# Fitting a minibinder to a Capnocytophaga leucine-rich repeat protein

How can a small helical protein cover exposed hydrocarbon while satisfying the charges and backbone polar groups around it? That is the problem at this site on a leucine-rich repeat domain-containing protein from Capnocytophaga, where aromatic and aliphatic side chains lie among acidic and basic ones.

Target: MKKYVLNQERNTLLKWLDHSSNIVDMQKDTFLKDITIIGECAFLDCITLEEVILPNKLTTIKHGAFLGCQKLTKIHIPDSVTQWEFSAFLCCESLDFSTLPKRIIETKLNQTIDMPDFIERLLYERINF

Starting binder, 63 residues in three helices: MEELLELLDLYYRYMDVVENVSDDDDDEEFEELVDAFTALRKAMNKIFRKSPKIRYFFLFGYR

Computed backbone of the complex, before any changes:
């Protein structure tokens, strides 16, 4: 049974498929150990996931990558990660953000979502209805 | 509506905290940063829980 989907170049995890997993150790998988990108929504709503060990070559964690991982308590983010999205850990209700590196807690420029603009669009739609 | 206005307020509060964080490893500044970050994310989580439509738009439709 297929556990995940990679892109054609095999450098990006596009989707995690094994929704019964509670520990994902990407450093111990032949293909996952070499990826550089956790793709958009790759672990979206992986509700059983409690721990993720990210590969040492990882540079990028994209929009919504772990959104909805409500049991996630342990994530090791390697120093090689230089690009990350504010949205990646939304709805990770069990994750203690004080255990994440300071650089992950600080929002970086060039996020996929412009938060003020996003919120203003929502307000406009509700006002007009 | 009040939830969206609160979200915007929390976003600007978080950005203000980020802009004033020094290069020093100050425990109080780090705690303030974590608190602001956590408050913002809790507000987002609450909105997404109440409105799957807004959550979908944020994930797939906004851009």
């Amino acid at each position: 049974m297929k556990k995940y989907v990679l892109n054609q170049e095999r450098n990006t995890l596009l989707k995690w498929l094994d929704h019964s997993s509670n520990i994902v150790d990407m450093q111990k998988d032949t293909f996952l150990k070499d990826i550089t990108i956790i793709g958009e929504c790759a672990f979206l709503d992986c509700i059983t996931l409690e721990e993720v060990i990210l590969p040492n070559k990882l540079t990028t964690i994209k929009h919504g990558a772990f959104l909805g991982c409500q049991k996630l308590t342990k994530i090791h983010i390697p120093d090689s990660v230089t690009q990350w999205e504010f949205s990646a850990f939304l709805c990770c209700e069990s994750l203690d953000f004080s255990t994440l590196p300071k650089r992950i807690i600080e929002t970086k420029l060039n996020q996929t979502i412009d938060m003020p603009d996003f919120i203003e669009r929502l307000l406009y739609e509700r006002i007009n209805f | 509506m009040e939830e969206l206005l609160e979200l915007l307020d929390l976003y600007y509060r978080y950005m203000d905290v980020v802009e004033n964080v020094s290069d020093d490893d100050d425990d109080e500044e780090f705690e303030e940063l974590v608190d602001a970050f956590t408050a913002l994310r809790k507000a987002m989580n609450k909105i997404f829980r109440k409105s799957p439509k807004i959550r979908y738009f944020f994930l797939f439709g906004y851009r």

Every structure here, and every gain, loss or tie in binding, is computed rather than measured. Each mutant is made from and compared with the reference, the best design so far. All mutations are in the binder.

## Mutant 1

Problem: Would L to F at position 40 and N to D at position 45 disrupt binding?

Solution: No, predicted binding looks undisturbed, and the reference stays. In helix 2, the larger F40 keeps the target's F86 and also reaches M115, while the binder's F37 and R41 lose their packing on F86. D45 hydrogen-bonds to the target's C91 backbone, as N45 does. Extra bulk may simply redistribute the packing.

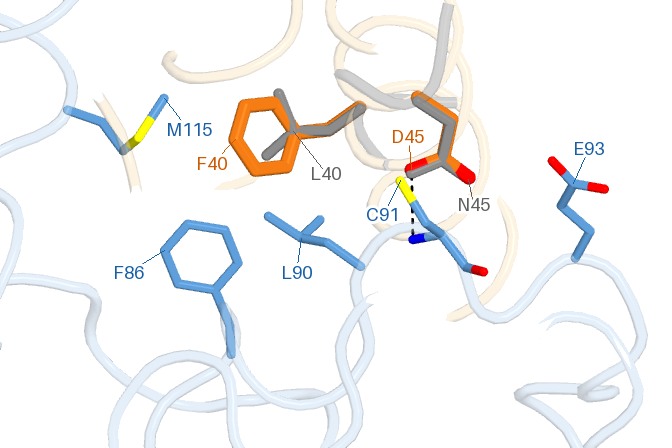
L to F at position 40 and N to D at position 45 near the target's F86, C91 and M115, with old side chains gray, new ones orange and target residues blue. Dashes in these pictures mark polar contacts in a single prediction; a bond that most other predictions lack is treated as absent in the text.

## Mutant 2

Problem: Keep, cut or indifferent: M to Q at position 1 and F to R at position 30?

Solution: Cut; predicted binding worsens. F30, in helix 2, rests on the target's K102 and I105, whereas R30 hydrogen-bonds to the backbone of S98 and L100. Terminal position 1 trades the target's I127 for L123. Both mutations replace nonpolar side chains, and the new hydrogen bonds apparently fail to compensate.

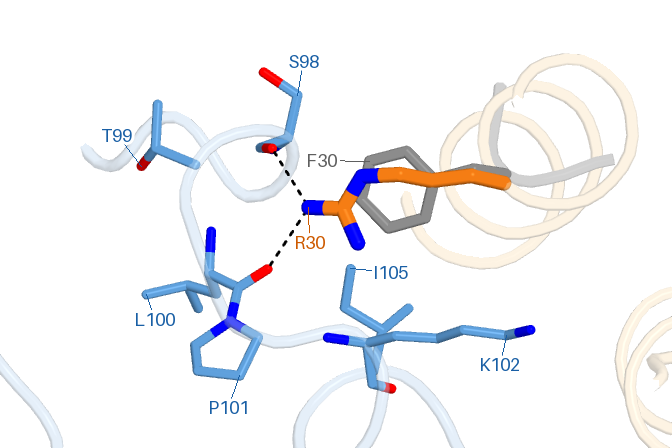
F to R at position 30, with the target's S98, L100, K102 and I105.

## Mutant 3

Problem: After L to I at position 5 and F to R at position 58, does the binder bind more or less avidly?

Solution: Far less avidly, by prediction. F58, in helix 3, nestles among the target's H63, S87, L90, I113 and F118 and makes a backbone hydrogen bond to H63. R58 holds none of these, and the binder shifts position. Since L5 only grazes the target's L123, a contact I5 drops, the likelier culprit is a charge in a largely nonpolar pocket.

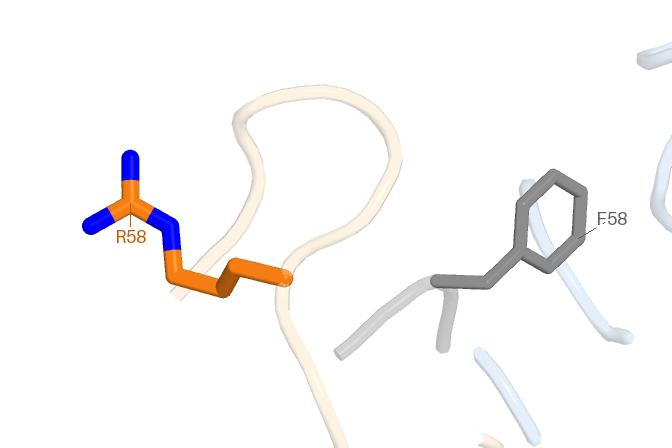
F to R at position 58, with the old binder laid onto the new pose and no target residue near enough to draw.

## Mutant 4

Problem: How does binding shift, if at all, with R to Q at position 41 and G to L at position 61?

Solution: Predicted binding shifts upward, and this mutant becomes the reference. Like R41, Q41 hydrogen-bonds to the target's F86 backbone and lies against F86, L90 and F97. Position 61 makes no lasting contact either way. Elsewhere, the binder's T38 gains the target's F97 and its F57 gains R121, while its R63 leaves T112. Neutral glutamine may suit the oily surroundings, or leucine may steady helix 3 better than flexible glycine.

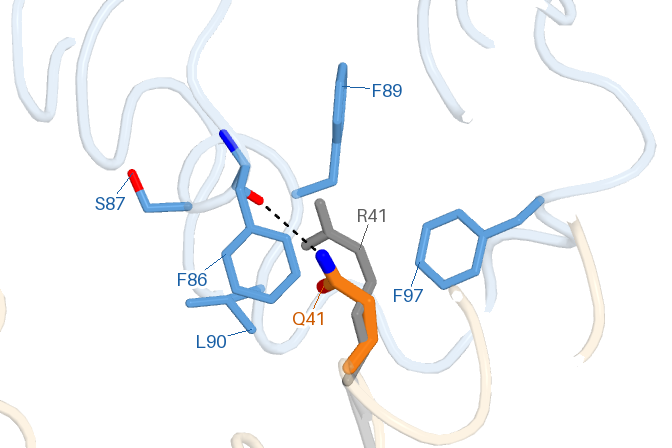
R to Q at position 41, with the target's F86, L90 and F97.

## Mutant 5

Problem: Would F to Y at position 37 and L to I at position 59 disrupt binding?

Solution: No, they enhance predicted binding, and both carry into the new reference. Y37, in helix 2, keeps its ring against the target's F86, F97 and I105. I59, in helix 3, retains the target's L67 and the backbone hydrogen bond to H63 but gives up L44. The binder's F57 also picks up the target's I127. These small changes do not clearly explain the gain.

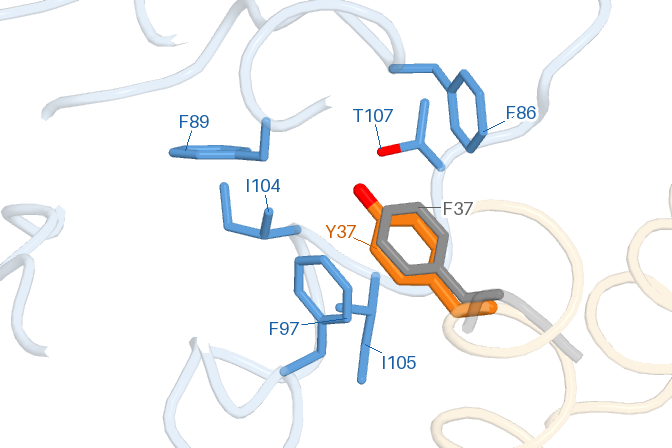
F to Y at position 37, with the target's F86, F97 and I105.

## Mutant 6

Problem: What is the call on Y to H at position 14 and S to E at position 22: keep, cut or indifferent?

Solution: Cut; modelled binding worsens. From helix 1, Y14 hydrogen-bonds to the target's backbone at I105 and T107, but the shorter H14 reaches only I105. In the following loop, S22's backbone hydrogen bond to the target's K102 gives way to a glancing contact from E22, with no salt bridge. Either loss could matter.

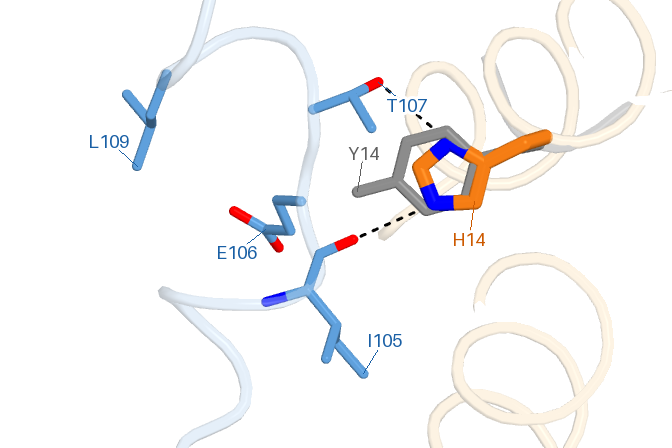
Y to H at position 14, with the target's I105 and T107.

## Mutant 7

Problem: After L to M at position 7 and R to V at position 63, is binding more or less avid?

Solution: Apparently neither; computed binding is unchanged, so the reference stands. Flexible M7, in helix 1, adds the target's F118 and I119 to leucine's contact with M115. Terminal V63 still touches the target's H63 but forfeits arginine's salt bridge to E40. The effects may cancel, or both may be small.

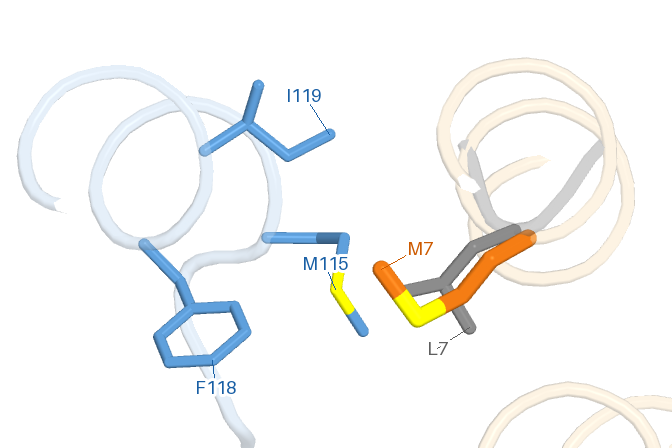
L to M at position 7, with the target's M115, F118 and I119.

## Mutant 8

Problem: Which way, if any, does binding move with Y to F at position 37 and Y to R at position 62?

Solution: Downward, in the prediction. F37 keeps the same partners as Y37. In the binder's tail, Y62 lies against the target's D117, F118 and R121, hydrogen-bonding to D117 and the backbone of D114 and F118. R62 exchanges all this for a salt bridge to E40 and contact with T112. That looks a poor trade, though the reversal at 37 may contribute.

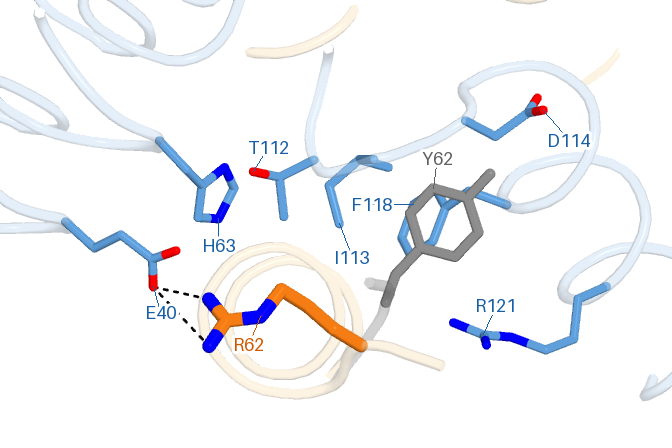
Y to R at position 62, with the target's E40, T112, D114, F118 and R121.

## Mutant 9

Problem: Would F to Y at position 57 and R to S at position 63 disrupt binding?

Solution: No, modelled binding holds level, and neither is adopted. Y57, in helix 3, keeps the target's F118, L122 and I127 but loses R121 and E125. S63 hydrogen-bonds to the target's H63 in place of the salt bridge to E40. As in mutant 7, that bridge seems dispensable, perhaps because water competes for exposed charges.

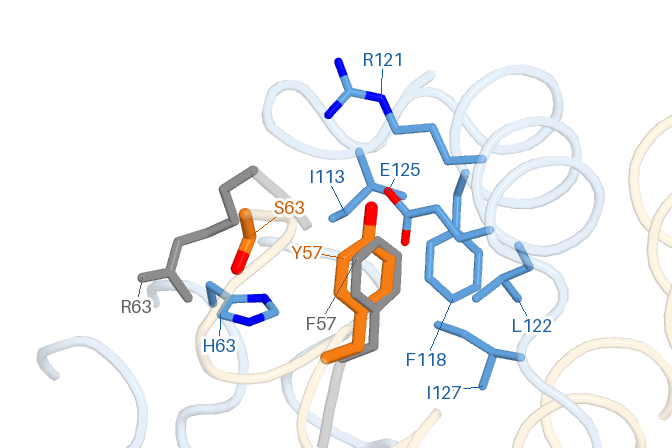
F to Y at position 57 and R to S at position 63, with the target's H63, F118, L122 and I127.

## Mutant 10

Problem: Keep, cut or indifferent: L to A at position 4 and Y to R at position 62?

Solution: Cut; computed binding worsens. In helix 1, L4 touches the target's I119 and F129, while little A4 meets L122 and L123 instead. R62 again pairs with the target's E40 and abandons tyrosine's hydrogen bonds. Two declines sharing this mutation suggest that Y62 matters, although neither isolates it.

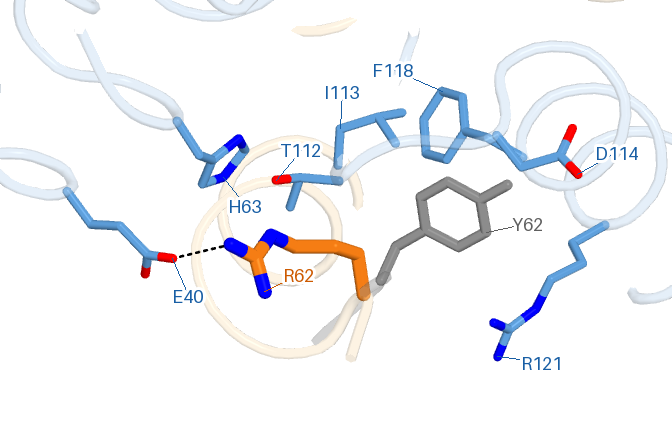
Y to R at position 62, with the target's E40, H63, I113 and F118.

## Mutant 11

Problem: Do L to Y at position 8 and F to Y at position 58 make binding more or less avid?

Solution: Neither, the prediction suggests, and the reference remains. Y8, in helix 1, keeps the target's P116 and I119 but loses M115. Y58 stays among the target's H63, S87, L90 and F118, losing only I113. Set against mutant 3, this suggests that the pocket accepts an added hydroxyl provided the ring remains.

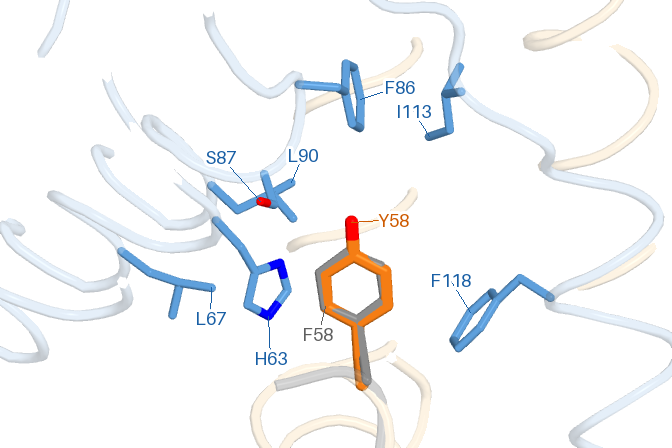
F to Y at position 58, with the target's H63, S87, L90, I113 and F118.

## Mutant 12

Problem: How does binding respond to L to F at position 33 and K to Y at position 50?

Solution: Predicted binding shifts downward. In helix 2, F33 keeps the target's I105 but exchanges E106 for W84 and I104, while Y50 loses lysine's contact with the target's F129. The binder's Y14 also loses its hydrogen bond to I105, although its D27 gains a salt bridge to the target's K102. The bulkier ring at 33 may unsettle its neighbors.

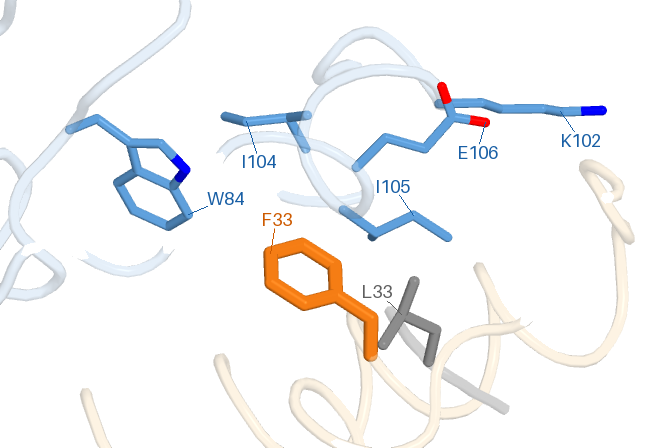
L to F at position 33, with the target's W84, I104, I105 and E106.

## Mutant 13

Problem: Would F to W at position 48 and Y to V at position 62 disrupt binding?

Solution: Yes, predicted binding is severely disrupted. The larger W48, in helix 2, keeps the target's C91 but swaps L90 for L67. V62 touches only the target's H63 and I113, with neither a ring to cover F118 nor a hydroxyl for hydrogen bonding. This fits the earlier losses on replacing Y62, though W48 may share responsibility.

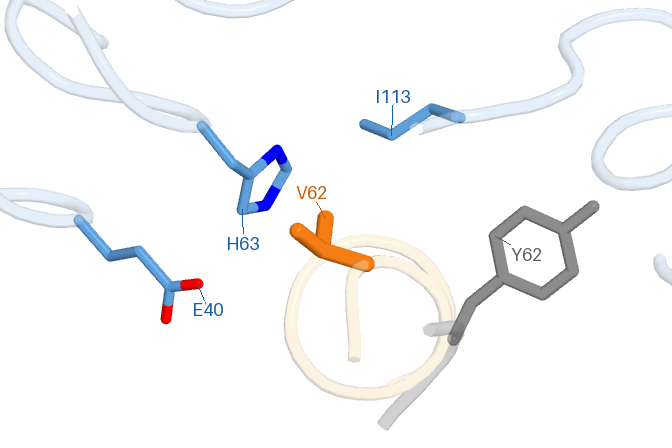
Y to V at position 62, with the old binder laid onto the new pose near the target's E40, H63 and I113.

## Mutant 14

Problem: What is the call on F to L at position 30 and R to N at position 55: keep, cut or indifferent?

Solution: Cut; modelled binding worsens sharply. L30 retains the target's K102 but loses S98. In helix 3, short, neutral N55 cannot reproduce arginine's salt bridge to the target's D45, and the binder's I59 loses its backbone hydrogen bond to H63. The bridge may hold this helix in place, although the missing ring at 30 could also count, as in mutant 2.

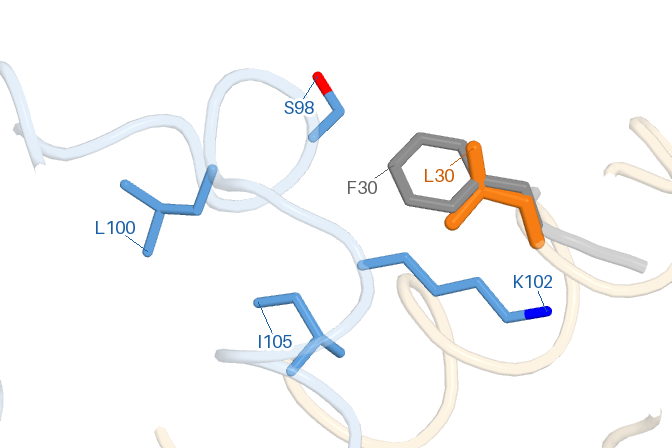
F to L at position 30, with the target's S98, K102 and I105.

## Mutant 15

Problem: After Y to R at position 12 and I to L at position 59, does the binder bind more or less avidly?

Solution: Less avidly, by computation. Y12, in helix 1, lies against the target's P116, a favorable pairing of ring and proline that R12 does not replace. L59 regains the target's L44 and keeps L67 and H63. The lost ring is a plausible cause, but this mutant also undoes half of mutant 5.

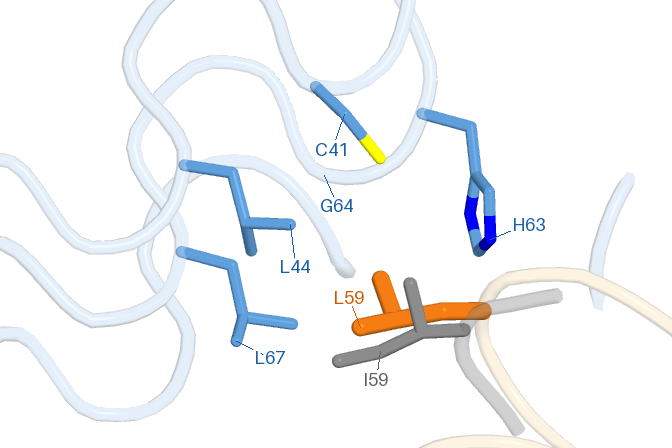
I to L at position 59, with the target's L44, H63 and L67.

## Mutant 16

Problem: How does binding shift, if at all, with L to I at position 33 and I to V at position 54?

Solution: Predicted binding falls steeply. I33 keeps the target's I105 and E106. V54, one carbon smaller than isoleucine, keeps the target's L122 but loses F129, and the binder's V34 leaves the target's F97. Branching near the backbone at 33 may strain helix 2, but the contacts hardly explain so large a drop.

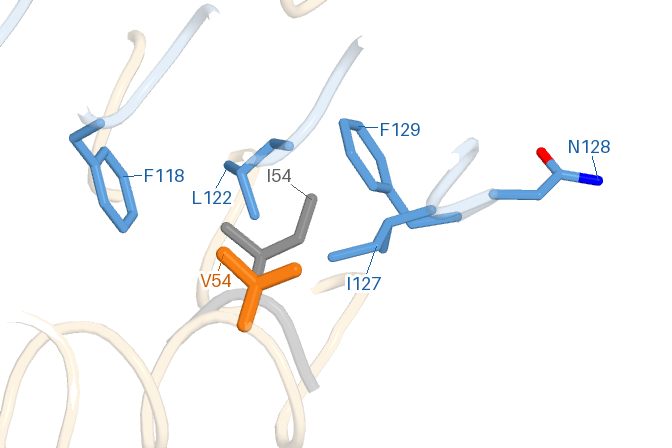
I to V at position 54, with the target's L122 and F129.

## What this target wants

The best design is mutant 5, carrying Y37, Q41, I59 and L61. It is predicted to bind far better than the start, with a confidently modelled interface.

Final binder: MEELLELLDLYYRYMDVVENVSDDDDDEEFEELVDAYTALQKAMNKIFRKSPKIRYFFIFLYR

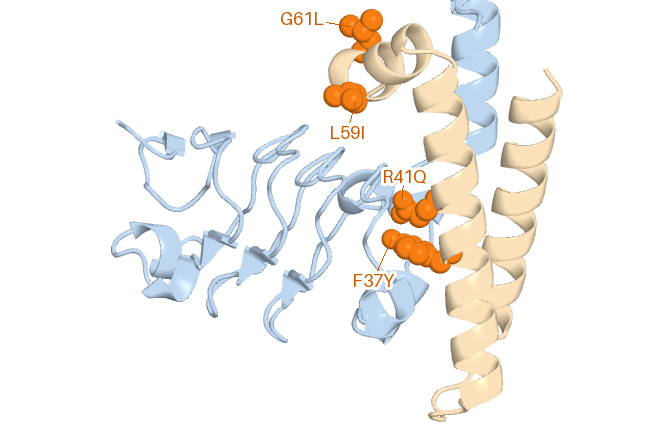
The whole final complex, with the target pale blue, the binder pale orange and side chains that differ from the start as orange spheres.

The predictions favor a broad nonpolar face secured by well-placed polar groups. The binder needs a ring at position 58, F or Y, for the pocket around the target's L90 and F118. Its Y37 and neutral Q41 suit the patch at the target's F86 and F97, and its Y62 supplies both packing and hydrogen bonds around the target's D117 and F118.

With less certainty, since mutations come in pairs, the predictions favor keeping the binder's rings at 12, 30 and 48, Y14 for backbone hydrogen bonds, aliphatic L33, I54 and I59, and R55 opposite the target's D45. Binder positions 7, 8, 40, 45 and 57 appear to tolerate modest changes, and 63 needs no charge.

They argue against replacing interface rings with arginine, even when it finds a new polar partner, and against shortening side chains that just reach the target.